Side-chain changes in a minibinder against ZapA

The target is cell division protein ZapA from a Gammaproteobacteria bacterium.

Target sequence: MSKETTTVKILGASYKIACPAEEAEELKKAAIFLDTKLTEVKAASGLDEKRAAIITALNISNEYLKNLSDGTRDEEVNEGLENLTLKIQDQLKTLSF

Starting binder sequence: MSTSDRDREQRILAYAMILVAIILLNISSDDNDDDDDTDDIVRDIIELFARIASRRGLRSLADQLIEAIRRS

Predicted starting complex, target first:
Amino acid sequence: MSKETTTVKILGASYKIACPAEEAEELKKAAIFLDTKLTEVKAASGLDEKRAAIITALNISNEYLKNLSDGTRDEEVNEGLENLTLKIQDQLKTLSF
Amino acid sequence: MSTSDRDREQRILAYAMILVAIILLNISSDDNDDDDDTDDIVRDIIELFARIASRRGLRSLADQLIEAIRRS
């Protein structure tokens, strides 16, 4: 079978991503979700794309943590997400306008 | 509120993590030399999100992230 790719657009830029065909629908859904979040963050913050993407990553991390069930064996992942969240929040607090 | 809705949301979030990591890699590779303190955070995001994607069974996409980090 030929290598399969899916093209998604986020903030007007196209990304060609190699993924199995059965994952393409979910990947496209995630692209729409992410594009919406990035657009909202950019509009609300006025920040550049890099910082808007960092804030969006923070938002996704927080939602991921909220959706974790009890008894998950991802304690290292959970701790990593919490530490990353603190780092991003600290960086955002040092931004002055 | 069903458990399957939560699982579906987690999968969408995992894919979104991969996509935002790809975007950050692309932005960082545009040779932004402003000496932004965010480079460490960007690397932390990409590495952690690749690990999460791998644990969710999104290995093909996680491997692409890891390979892209090695090239940057």

Every structure and binding effect described here is computed rather than measured.

1. The mutant with leucine 24 to isoleucine and leucine 58 to glutamine is predicted to bind less avidly than the starting binder, which remains the working design. Binder Ile24 keeps target Ala53 and adds Ile54, while Gln58 gives up a marginal contact. In the binder's second helix, Leu48 and Ile52 lose some hydrophobic packing, which may explain the drop.

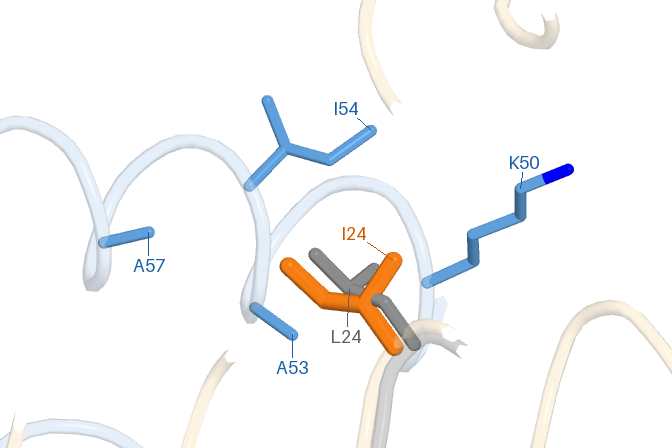
Leucine 24 to isoleucine, with the old side chain gray, the new one orange, and target residues including Ala53 and Ile54 blue. These views use one predicted model apiece and draw its polar contacts as dashes; a bond that most other predictions lack is treated as absent in the text.

2. Changing glutamate 9 to arginine and arginine 56 to asparagine improves predicted binding, and both changes enter the working design. Binder Glu9 sits near the like charge of target Glu63, whereas Arg9 forms a salt bridge with it and rests against target Asn67. Binder Asn56 preserves the hydrogen bond to target Tyr64. Turning repulsion into attraction is the likely benefit, though neither change is tested alone.

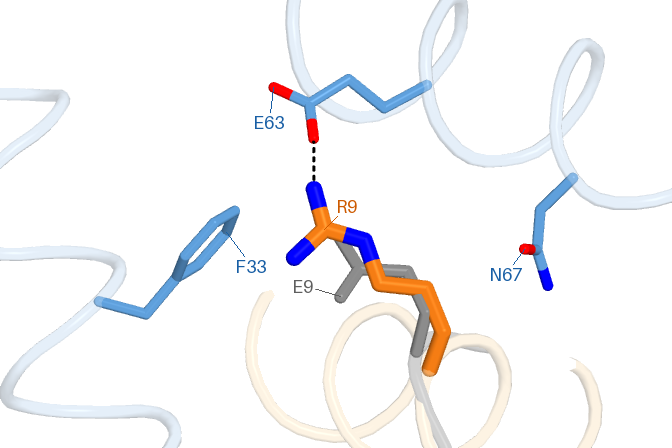
Glutamate 9 to arginine, with target Phe33, Glu63 and Asn67.

3. With methionine 1 to glutamate and isoleucine 23 to tyrosine, binding is expected to stay level with the working design, and neither is kept. Binder Tyr23 retains target Ile10 and Tyr15, reaches Leu38 and Ala53, and hydrogen-bonds to Glu49. The ring evidently fits, but packing lost along the second helix may offset it. Binder Glu1 makes no lasting contact.

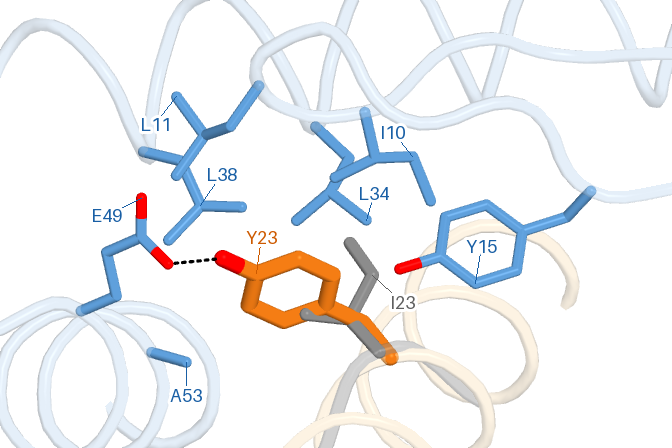
Isoleucine 23 to tyrosine, with target Ile10, Tyr15 and Glu49.

4. The mutant with leucine 13 to aspartate and leucine 24 to methionine is predicted to bind less avidly and is dropped. Binder Leu13 lies against target Phe33, Glu63 and Tyr64; aspartate loses Phe33 and brings a negative charge beside Glu63. That seems the likelier cause, since binder Met24 still meets target Ala53.

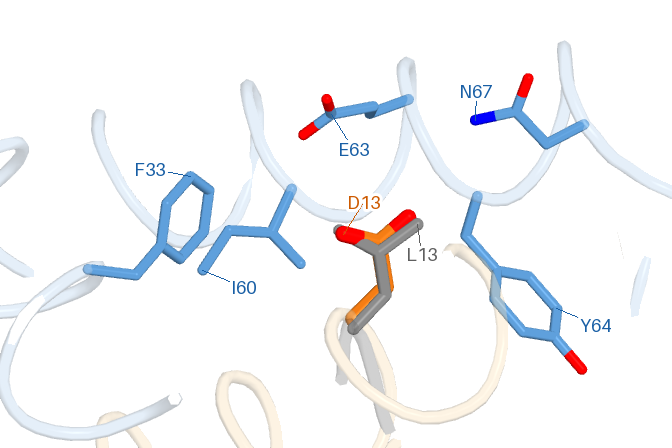
Leucine 13 to aspartate, with target Phe33, Glu63 and Tyr64.

5. Changing serine 28 to aspartate and aspartate 36 to lysine makes little difference to predicted binding, so the working design stands. The binder gains a salt bridge to target Lys50 at position 28 and loses one at position 36, plausibly an even trade.

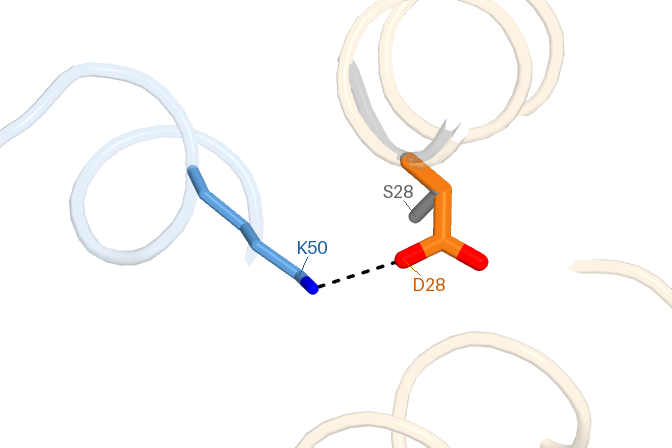
Serine 28 to aspartate, with target Lys50.

6. With glutamine 10 to threonine and leucine 19 to phenylalanine, binding is expected to decrease, and both are discarded. Binder Leu19 nestles among target Ile10, Leu27, Ala30 and Ala31. Phenylalanine also reaches target Val8, Ile17 and Leu34, but may crowd this hydrophobic site. Meanwhile the hydrogen bond from binder position 10 shifts from target Tyr64 to Asn67, so either change could be responsible.

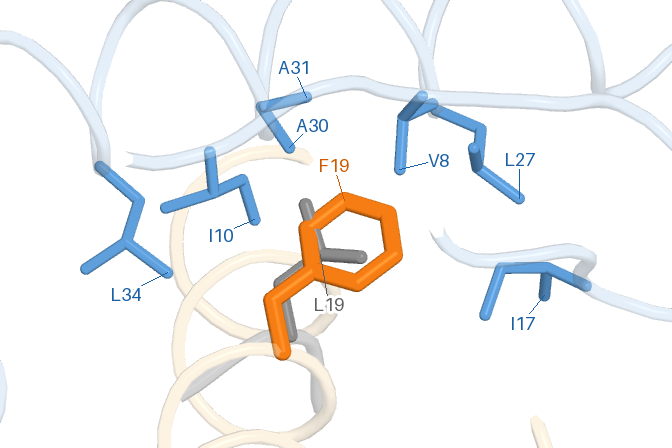
Leucine 19 to phenylalanine, with target Ile10, Leu27, Ala30 and Ala31.

7. The mutant with arginine 6 to asparagine and isoleucine 52 to phenylalanine is predicted to bind less avidly and is set aside. Binder Asn6 loses the arginine's packing and backbone hydrogen bond with target Asn67. Binder Phe52 keeps target Tyr64 and Val77 but loses Leu81, perhaps because a flat ring fits less well than a branched chain.

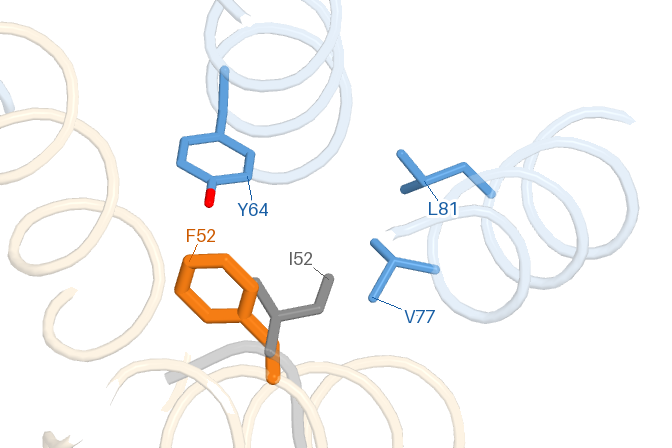
Isoleucine 52 to phenylalanine, with target Tyr64, Val77 and Leu81.

8. Changing isoleucine 18 to valine and aspartate 37 to glutamate improves predicted binding, and both join the working design. Their own contacts do not explain this: binder position 18 has no stable partner on the target before or after, and Glu37 only grazes target Gln91. The effect may be indirect, as Asp34 in the binder's loop gains salt bridges to target Lys50 and Arg51.

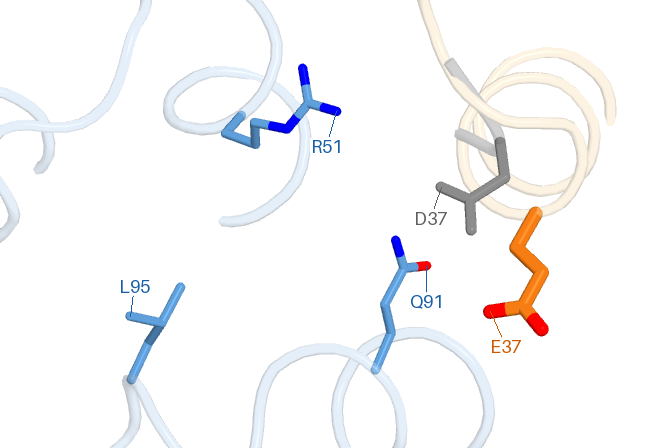
Aspartate 37 to glutamate, with target Arg51, Gln91 and Leu95.

9. With threonine 38 to leucine and aspartate 44 to glutamate, binding is expected to stay level, and neither is adopted. Binder Leu38 trades a hydrogen bond to target Gln91 for packing against Arg51 and Gln91, while binder Glu44 maintains the salt bridge to target Lys87. Binder Asp34 lets go of target Lys50, possibly cancelling any gain.

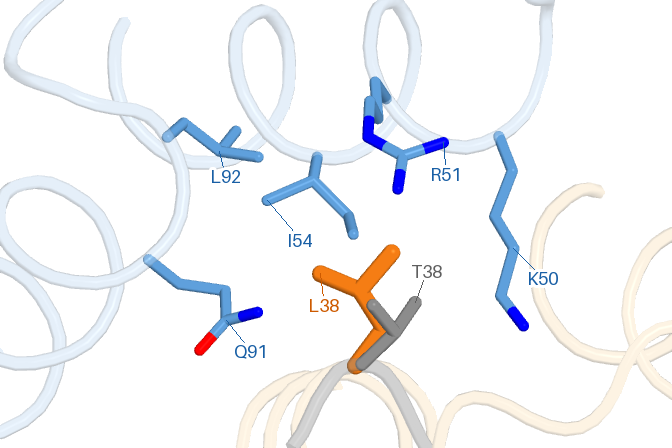
Threonine 38 to leucine, with target Lys50, Arg51 and Gln91.

10. The mutant with threonine 38 to leucine and isoleucine 45 to leucine is predicted to bind much as the working design does and is not kept. Binder Leu38 again gives up its hydrogen bond, this time leaning on target Lys50, Arg51 and Ile54. Binder Leu45 holds target Ala57 and Leu84 but loses Ile54 and Ile88, so the packing appears merely redistributed.

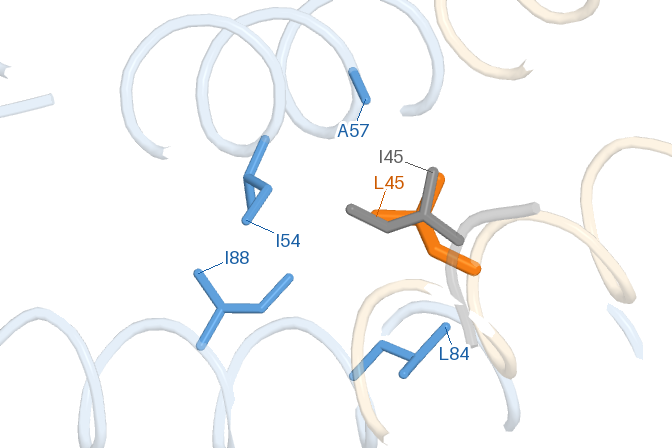
Isoleucine 45 to leucine, with target Ile54, Ala57, Leu84 and Ile88.

11. Changing isoleucine 41 to leucine and leucine 48 to phenylalanine leaves predicted binding about the same, and neither carries forward. Binder position 41 still meets target Lys87, Ile88 and Gln91, and position 48 still covers target Gly80, Leu81 and Leu84. This stretch of target helix seems to accept different hydrophobic shapes.

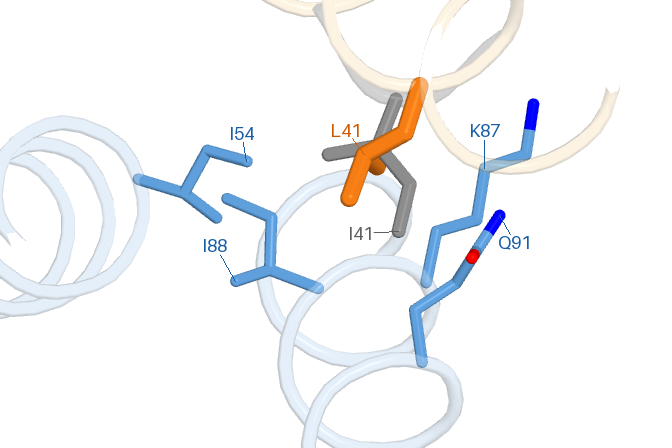
Isoleucine 41 to leucine, with target Lys87, Ile88 and Gln91.

12. With isoleucine 27 to histidine and leucine 61 to isoleucine, binding is expected to decrease, so the working design stands. Binder His27 stays against target Glu49 and Lys50 and adds a hydrogen bond to Glu49. Binder Ile61 settles on target Ile17 in place of scattered light contacts, while binder Asn26 loses target Tyr15. The new hydrogen bond may not repay the cost of partly burying a polar ring.

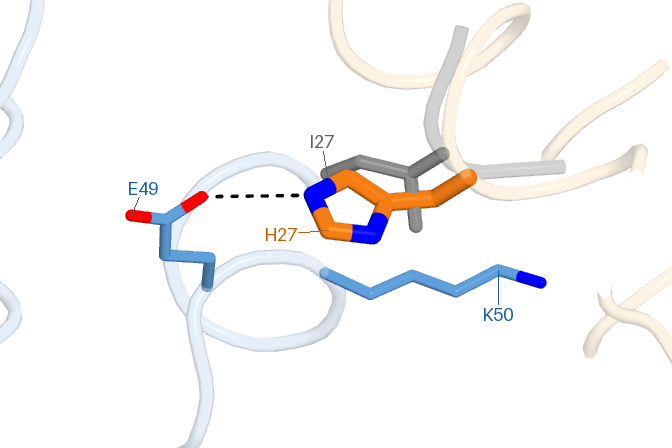
Isoleucine 27 to histidine, with target Glu49 and Lys50.

13. The mutant with alanine 16 to arginine and leucine 24 to glutamate is predicted to bind about as avidly as the working design and is not adopted. Binder Arg16 keeps target Phe33 and adds Ala30; binder Glu24 keeps target Ala53 and hydrogen-bonds to the Ile54 backbone. The nonpolar stems of these charged side chains may stand in for the original residues.

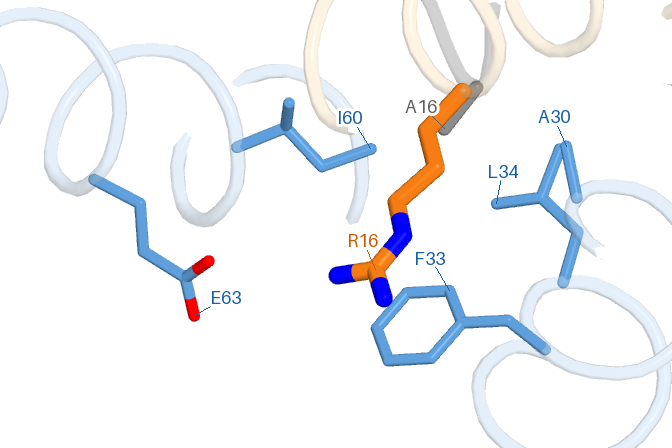
Alanine 16 to arginine, with target Ala30 and Phe33.

14. Changing arginine 6 to glutamine and asparagine 26 to aspartate has little effect on predicted binding, and neither is retained. Binder Gln6 loses packing against target Asn67 but keeps the backbone hydrogen bond, which may matter more. Binder Asp26 rests on target Tyr15 just as the similarly shaped asparagine does.

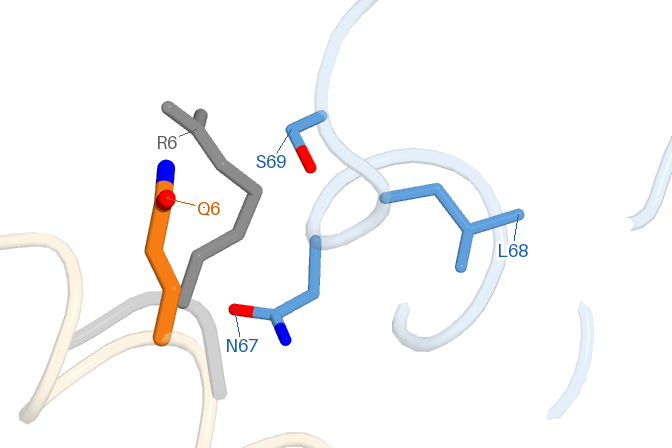
Arginine 6 to glutamine, with target Asn67, Leu68 and Ser69.

15. With isoleucine 27 to histidine and phenylalanine 49 to tryptophan, binding is expected to decrease sharply, and both are discarded. Binder His27 again hydrogen-bonds to target Glu49, and binder Trp49 keeps target Ala57 while adding a hydrogen bond to Ser61. However, binder Val20 loses target Ala53, and binder Asp34 loses target Lys50. The fall exceeds that of mutant 12, suggesting that the bulky indole disturbs the fit, though it is not tested alone.

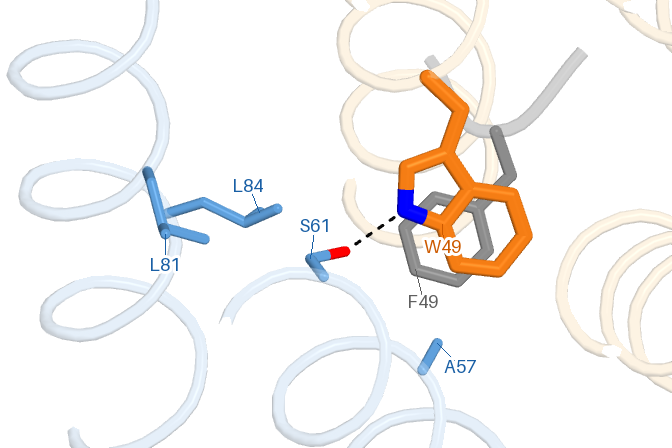
Phenylalanine 49 to tryptophan, with target Ala57, Ser61, Leu81 and Leu84.

16. The mutant with threonine 38 to isoleucine and valine 42 to alanine is predicted to bind much like the working design and is set aside. Binder Ala42 no longer reaches target Ile54. Binder Ile38 exchanges the hydrogen bond to target Gln91 for packing against Lys50 and Leu92, which may compensate.

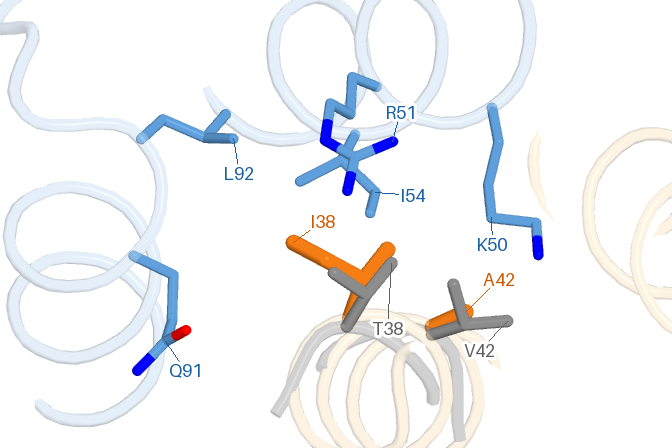
Threonine 38 to isoleucine and valine 42 to alanine, with target Lys50, Ile54, Gln91 and Leu92.

17. Changing asparagine 26 to lysine and glutamine 64 to methionine leaves predicted binding about level, and neither is kept. Binder Lys26 still lies on target Tyr15, a contact apparently indifferent to charge. Binder Met64 loses the hydrogen bond to the backbone of target Ala18 at no evident cost.

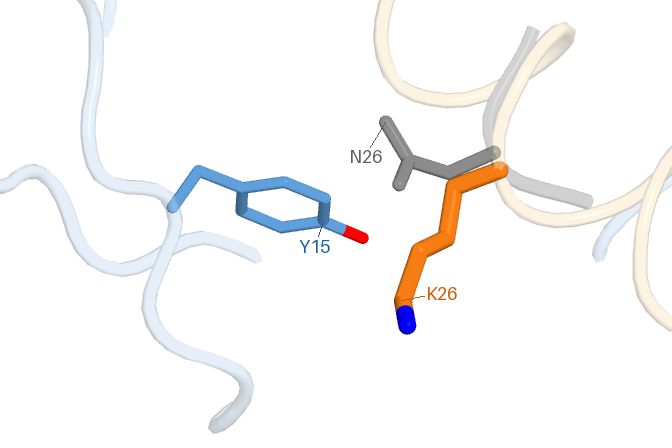
Asparagine 26 to lysine, with target Tyr15.

The best design overall is mutant 8, which is predicted to bind better than the start and has a confidently modelled interface. It carries glutamate 9 to arginine, isoleucine 18 to valine, aspartate 37 to glutamate and arginine 56 to asparagine.

Final binder sequence: MSTSDRDRRQRILAYAMVLVAIILLNISSDDNDDDDETDDIVRDIIELFARIASRNGLRSLADQLIEAIRRS

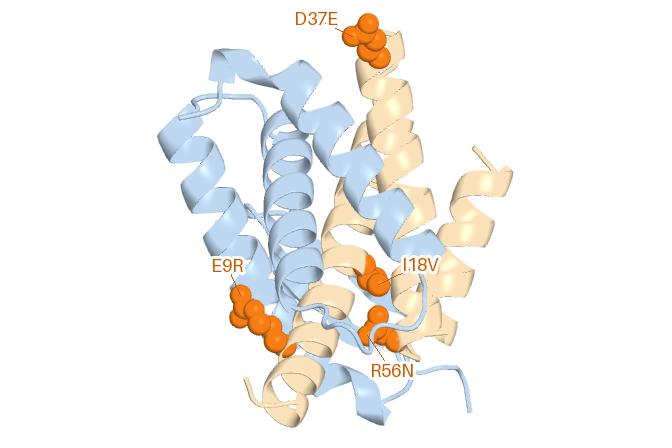
The final complex, with the target pale blue, the binder pale orange, and side chains that differ from the start as orange spheres.

Against ZapA, the predictions favor a hydrophobic face spread over two binder helices: Leu13, Tyr15, Met17, Leu19, Val20, Ile23 and Ile27 on the first, and Ile41, Ile45, Leu48, Phe49 and Ile52 on the second. Around it they favor complementary charges, with arginine at binder position 9 facing target Glu63 and acidic residues facing target Lys50, Arg51 and Lys87. Binder positions 23, 38, 41, 45 and 48 accept other largely hydrophobic side chains without predicted gain, and position 26 accepts either charge.

The predictions disfavor acidic residues beside target Glu63, larger aromatic side chains at binder positions 19, 49 and 52, and histidine at 27, although each of these is inferred from paired changes. Added contacts or hydrogen bonds do not by themselves mean better predicted binding.